Designing a nanobody against a bacterial DUF35 domain-containing protein

The target is a bacterial DUF35 domain-containing protein: MTTERDYDKLLTVALDKAMPYDWSIGLHGSMFFQEIRENQRFVGIRCPKCNKVYVPPRRVCGPCYTEMDELVPLSDTGILRAFSTVNYPFIDPNTGGQRPVPYTYGYIQMDGADNIFSHIINETDVSKIEVGMRLKAVFKPKEEMQGHITDIIHFDIIS

The starting nanobody, numbered sequentially along its chain, is: QVQLVESGGGLVQTGDSLRLSCAASGRTFSNDGMGWFRQAPGKERELVAAITSDGRLTYYADFAKGRFTISRDNAKNMLYLRMSSLKPEDTAVYYCAAAERESIGLKEKRYDYWGQGTQVTVSS

Modelled complex:
Amino acid sequence: MTTERDYDKLLTVALDKAMPYDWSIGLHGSMFFQEIRENQRFVGIRCPKCNKVYVPPRRVCGPCYTEMDELVPLSDTGILRAFSTVNYPFIDPNTGGQRPVPYTYGYIQMDGADNIFSHIINETDVSKIEVGMRLKAVFKPKEEMQGHITDIIHFDIIS
Amino acid sequence: QVQLVESGGGLVQTGDSLRLSCAASGRTFSNDGMGWFRQAPGKERELVAAITSDGRLTYYADFAKGRFTISRDNAKNMLYLRMSSLKPEDTAVYYCAAAERESIGLKEKRYDYWGQGTQVTVSS
């Protein structure tokens, strides 16, 4: 068990402002956006103690207090575990600007991951949304990607 | 059991290119994540590059980005490292390593099998 000082500088949470500077200093953030850019899929990281896989990658497994260093390729699909439809014109945490209301924020378990990834769902009619639905990420064109969470435009419901 | 044999090392000049190869035998190569490590005299062994079993996810250390390319040929059970724009600080013994998992590890402790290494020496 080691604590690697080079990884202590990683940002644990990036603000959703479009400032690529927030992600340029972290190895784990770099690999996440590199995989999205190059292969249009997610990558997670596995804890050597509990074997849980976290997406996006992060340096330390919180419950185990252990450094993680095993990158696990995932897909672009997941399952909806919860959702919330937003009806107020708040600042969108992913973009730093206002998003037209209503919009739906999903709590998504990516296939092969053990934690929750939050992002916009491409459906605002609550009667059409159900926990347990299958989701697929939709990405910006490669030339428009900024190395930011908004490179994932939203998730589509696919079942 | 996996046996790994590196080849392609040697003495080259600054700015030259060199391609290292790693032949694997003994178990199913196509299920293993692979990596190249290097160890210069007096230094700890460090990761150079890693690649998943399917070849789609790669990782490069900062010193290798833009200069080195890892690749694999699962039909031939071969792992490769193409090194270009070589510098004297690239002088090291280069090791091929394999894990019993399709993923890639960023630390040497994630790798279960190791070759004996091949010497690369870059002169001024």

All structures and effects described here are model predictions, untested by experiment.

The first variant combines Leu57Tyr and Thr58Tyr in the binder's CDR2. Leu57 rests against target Met31, and Thr58 makes a backbone hydrogen bond to target Gln34. The variant ranks far worse than the starting design, which remains the incumbent. No reliable binding pose emerges. The adjacent rings may crowd the target's helical surface, but neither can be blamed individually.

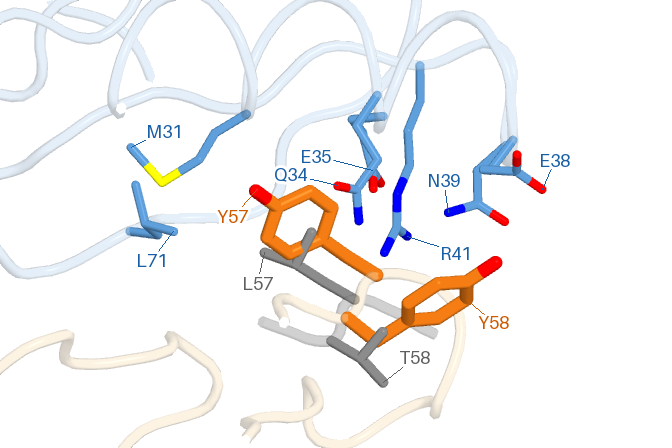
Leu57Tyr and Thr58Tyr with target Met31, Gln34, Glu35, Glu38, Asn39, Arg41 and Leu71; old side chains are gray, new ones orange and target residues blue. Only one of the repeated predictions is pictured each time, with dashes for its possible hydrogen bonds; the text counts only contacts that most of the models share.

Lys107Leu alters a CDR3 residue that lies against target Asp69. The predicted effect is strongly negative, and the edit is dropped. The complex cannot be modelled with confidence, plausibly because leucine puts an uncharged hydrocarbon beside an acidic loop that suits lysine.

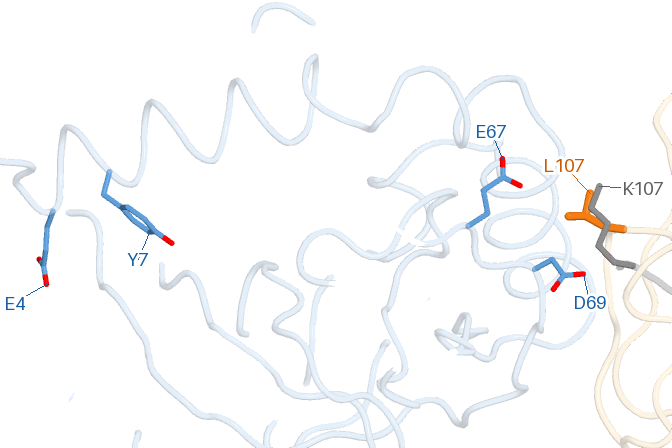
Lys107Leu with target Glu4, Tyr7, Glu67 and Asp69.

Arg56Gln replaces a CDR2 arginine that has a backbone hydrogen bond to target Asn39 and touches the like-charged target Arg41. This variant is inferior by the score, so arginine stays. Glutamine keeps both contacts and removes the apparent repulsion, which leaves the decline unexplained.

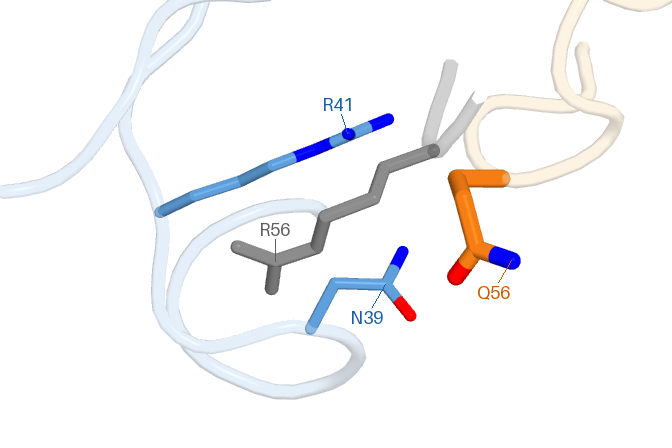
Arg56Gln with target Asn39 and Arg41.

Arg101Asp reverses a charge in CDR3, where Arg101 forms a salt bridge with target Glu70 and lies against target Arg46. The variant is expected to be a much weaker binder and is discarded. Its placement on the target is uncertain. Aspartate might complement Arg46, but turning attraction to Glu70 into repulsion probably matters more.

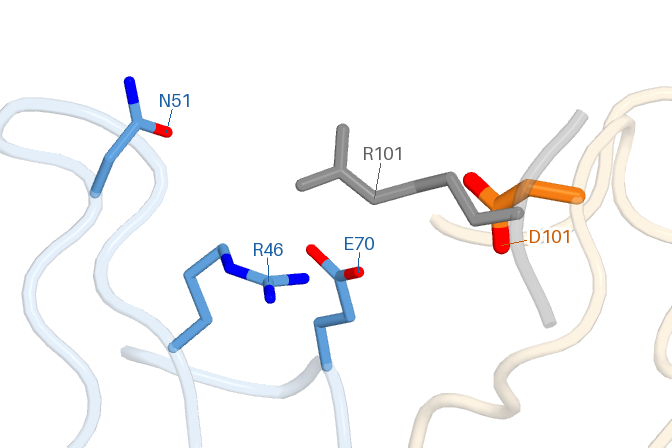
Arg101Asp with target Arg46, Asn51 and Glu70.

The next variant pairs Tyr59Ser in CDR2 with Leu106Phe in CDR3. Tyr59 covers target Leu27 and Met31, while Leu106 touches target Asp69 and Leu71 and shares a backbone hydrogen bond with Asp69. The pair ranks far worse and is rejected. Phe106 keeps the leucine's contacts and reaches Leu27, but Ser59 only grazes Met31. Uncovering that hydrophobic patch is a likely cost, although the edits are not separated.

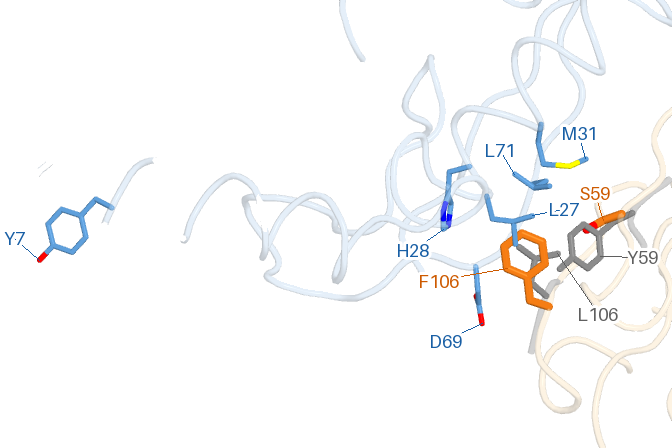
Leu106Phe and Tyr59Ser with target Tyr7, Leu27, His28, Met31, Asp69 and Leu71.

Asp32Tyr and Thr58Trp come next. Asp32, in CDR1, has no persistent target contact, and Thr58 has its backbone bond to target Gln34. The predicted effect is positive, and this variant becomes the incumbent. Trp58 preserves the bond and lies against target Glu38, binder Leu106 gains contact with target Leu27, and Tyr32 makes no lasting contact. The broad indole may usefully cover the helix surface, though an indirect contribution from Tyr32 is possible.

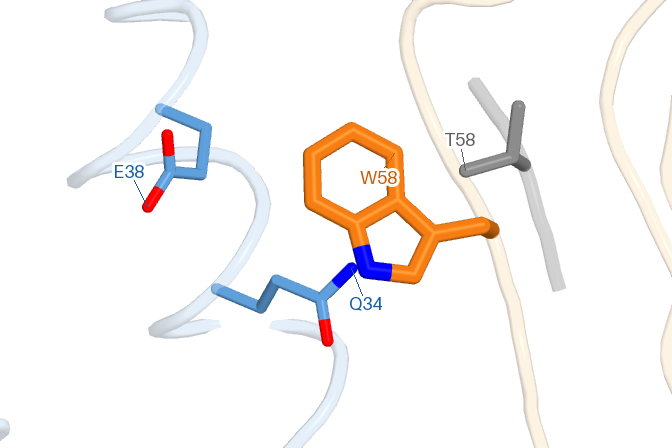
Thr58Trp with target Gln34 and Glu38.

Leu57Met and Tyr59Asn alter the tryptophan's neighbours. In the incumbent, Leu57 touches target Met31, Glu35 and Val43, and Tyr59 still covers target Leu27 and Met31. The variant is far inferior by the score and is set aside. Met57 reaches further, to target Leu71 and Pro73, but Asn59 gives up Leu27, and binder Thr52, Arg56 and Arg101 lose packing. Again, a small polar residue may be a poor substitute for the ring at 59.

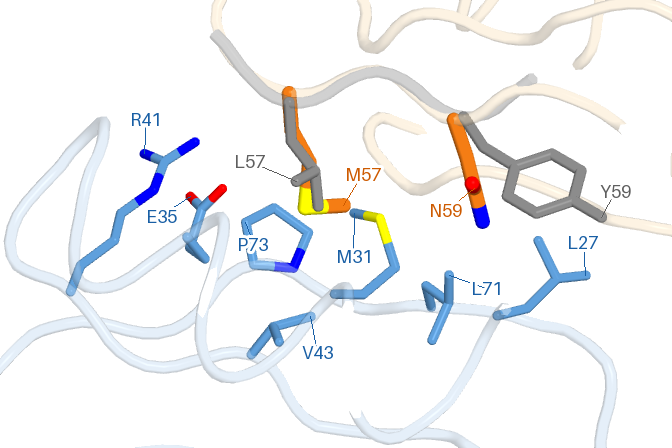
Leu57Met and Tyr59Asn with target Leu27, Met31, Glu35, Arg41, Val43, Leu71 and Pro73.

Thr52Ile is combined with Leu106Val. Thr52, in CDR2, touches target Pro73, and Leu106 sits against target Leu27, Asp69 and Leu71. The edits are expected to hurt greatly, and neither is kept. No dependable pose is found. Valine may be too short for the target's leucines, or isoleucine too bulky beside Pro73.

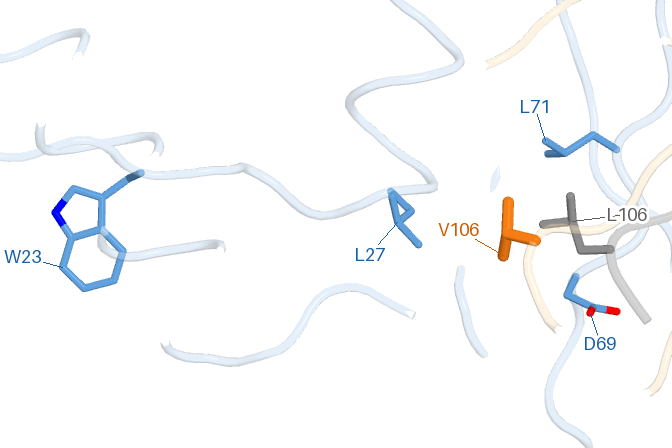
Leu106Val with target Trp23, Leu27, Asp69 and Leu71.

Gly105Ile adds a side chain in CDR3, where glycine only brushes target Asp69 and Glu70. The variant ranks worse, and the incumbent stands. Ile105 packs against Glu70, binder Ile104 gains packing with target Leu71, and binder Lys107 and Arg110 form salt bridges with target Glu67 and Glu70, respectively. However, Arg110 loses packing with target Pro48 and Asp69, and binder Arg101 with target Arg46. In this setting, the rearrangement seems to cost more than it gains.

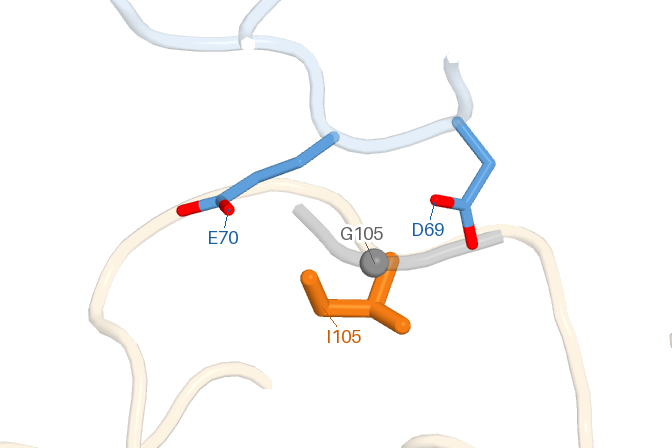
Gly105Ile with target Asp69 and Glu70.

Leu57Ser is paired with Glu100Arg. Leu57 touches target Met31, Glu35 and Val43, whereas Glu100, in CDR3, has no stable contact. The variant is expected to be a stronger binder and becomes the incumbent. Ser57 hydrogen-bonds to target Glu35 and Arg41, although binder Asp54 loses its salt bridge to Arg41 and binder Arg56 loses packing. Binder Lys109 gains a salt bridge to target Asp69, and binder Ile104 packs against target Leu71. A hydroxyl may suit the charged surroundings of position 57. Arg100 makes no steady contact but could make CDR3 more attractive to the acidic patch, so the credit cannot be divided.

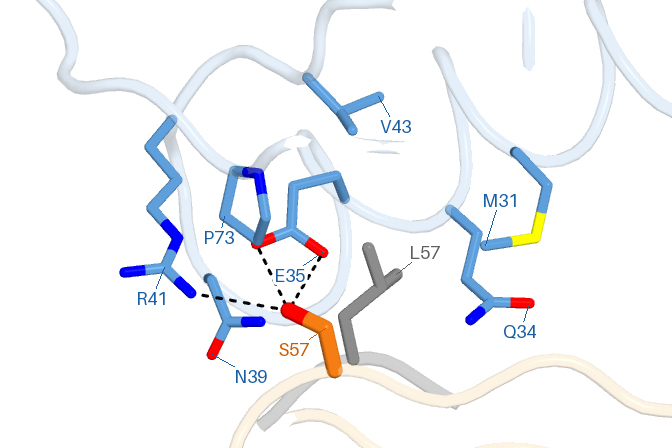
Leu57Ser with target Met31, Gln34, Glu35, Asn39, Arg41, Val43 and Pro73.

Tyr59Leu and Lys109Tyr replace the ring over target Leu27 and Met31 and the CDR3 lysine paired with target Asp69. The predicted effect is large and negative, so both are dropped. Leu59 touches target Leu71 instead, which binder Ile104 stops packing against, and Tyr109 touches and hydrogen-bonds to Asp69. Hydrophobicity alone may be insufficient at 59, though the lost charge could also contribute.

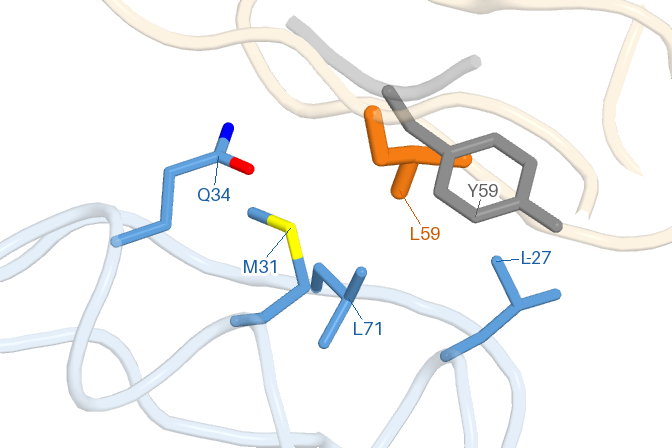
Tyr59Leu with target Leu27, Met31, Gln34 and Leu71.

Ile104Arg changes a CDR3 residue that packs against target Leu71 and pairs with it through a backbone hydrogen bond. The variant ranks far below the incumbent and is rejected. The model finds no convincing pose, probably because a long, charged side chain fits badly against this hydrophobic part of the strand.

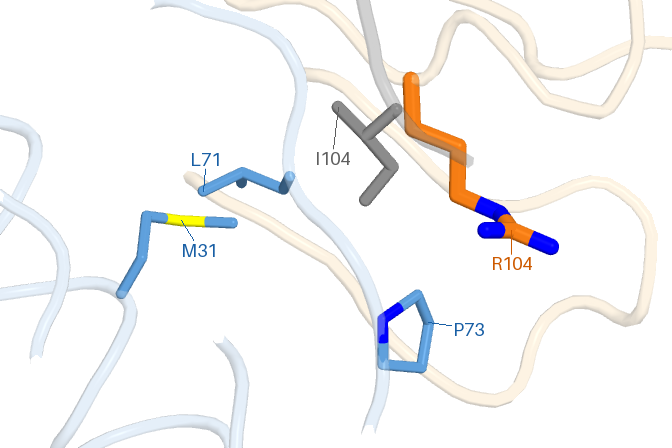
Ile104Arg with target Met31, Leu71 and Pro73.

Ser103Ala and Leu106Ile both lie in CDR3. Ser103 hydrogen-bonds to target Glu70 and touches Glu70 and Val72, while Leu106 contacts target Leu27, Asp69 and Leu71. By the score the pair is far inferior, and it is not kept. Ala103 retains the packing but loses the hydrogen bond. Ile106 holds on to Asp69 but leaves both leucines, and binder Lys109 loses its salt bridge. The missing hydroxyl and the altered branching are both plausible causes.

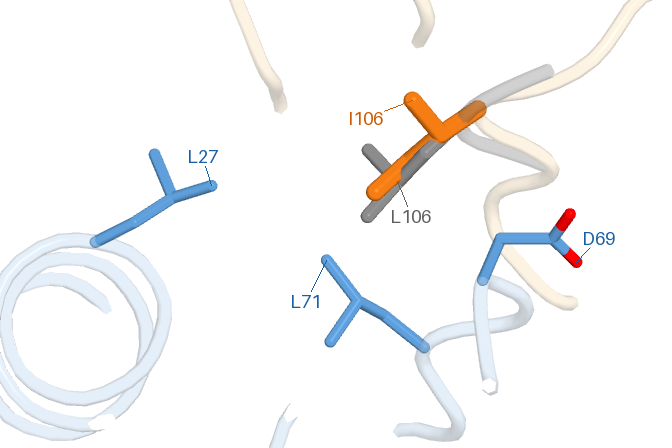
Leu106Ile with target Leu27, Asp69 and Leu71.

Trp58Val and Arg101Tyr remove the indole lying on target Gln34 and Glu38 and the arginine paired with target Glu70. Much weaker binding is predicted, and the incumbent is unchanged. Val58 keeps only the backbone bond to Gln34, and Tyr101 scarcely reaches Glu70. Binder Tyr59 also loses target Met31. Both loops appear to lose useful contacts.

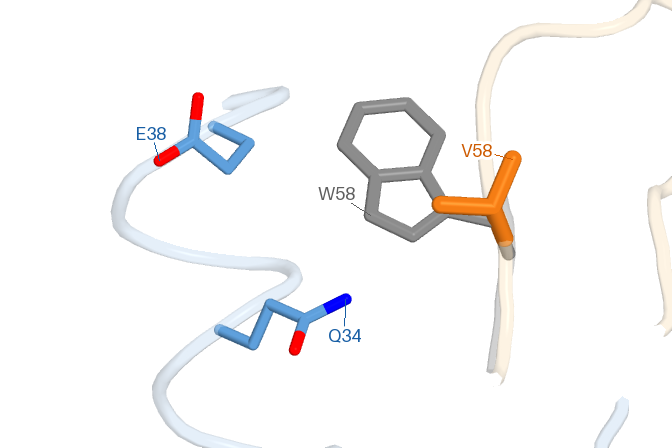
Trp58Val with target Gln34 and Glu38.

Gly105Ile is now made in the incumbent carrying Ser57 and Arg100, where the glycine only skims target Asp69. This variant is superior by the score, and the edit is kept. As before, Ile105 packs against target Glu70, and binder Lys107 and Arg110 gain salt bridges to target Glu67 and Glu70. Binder Lys109 loses its bridge to Asp69, but Arg110 has one there. The gains resemble the earlier ones, so contacts do not fully explain the reversal, and the edit's value appears to depend on Ser57, Arg100 or both.

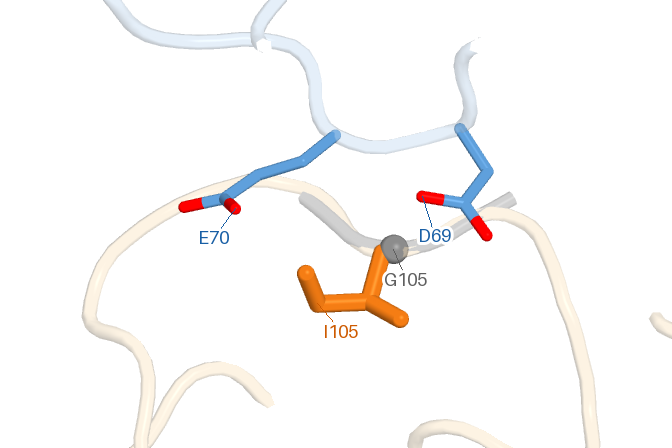
Gly105Ile with target Asp69 and Glu70.

The best design carries Asp32Tyr, Leu57Ser, Thr58Trp, Glu100Arg and Gly105Ile. It ranks far better than the start, and its interface is predicted with confidence.

Its sequence is: QVQLVESGGGLVQTGDSLRLSCAASGRTFSNYGMGWFRQAPGKERELVAAITSDGRSWYYADFAKGRFTISRDNAKNMLYLRMSSLKPEDTAVYYCAAARRESIILKEKRYDYWGQGTQVTVSS

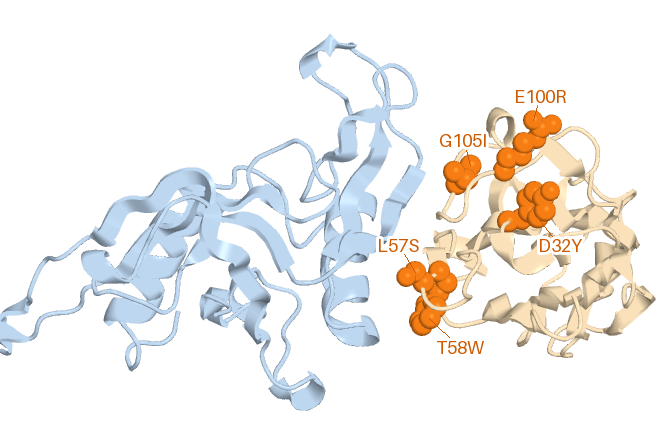
The final complex, with the target pale blue, the binder pale orange and side chains that differ from the start as orange spheres.

The predictions favor a binder that covers the target's helical face with CDR2 and follows its Asp69 to Val72 segment with CDR3. In CDR2, they favor tyrosine at 59 over target Leu27 and Met31, tryptophan at 58 against Gln34 and Glu38, and serine at 57 between Glu35 and Arg41, although each preference rests on paired edits. Arginine is preferred to glutamine at 56, and Thr52 remains against target Pro73.

In CDR3, the favored arrangement has Ile104 and Leu106 making backbone bonds and packing against target Leu71, with a hydroxyl at 103 for target Glu70. Positive side chains at 101, 107 and 110 meet the target's acidic Glu67, Asp69 and Glu70. Isoleucine at 105 is favored only in the design containing Ser57 and Arg100.

The predictions argue against removing the positive charge at 101 or 107 and against adding one at 104. More tentatively, they discourage replacing the ring at 59 or substituting valine or isoleucine for Leu106.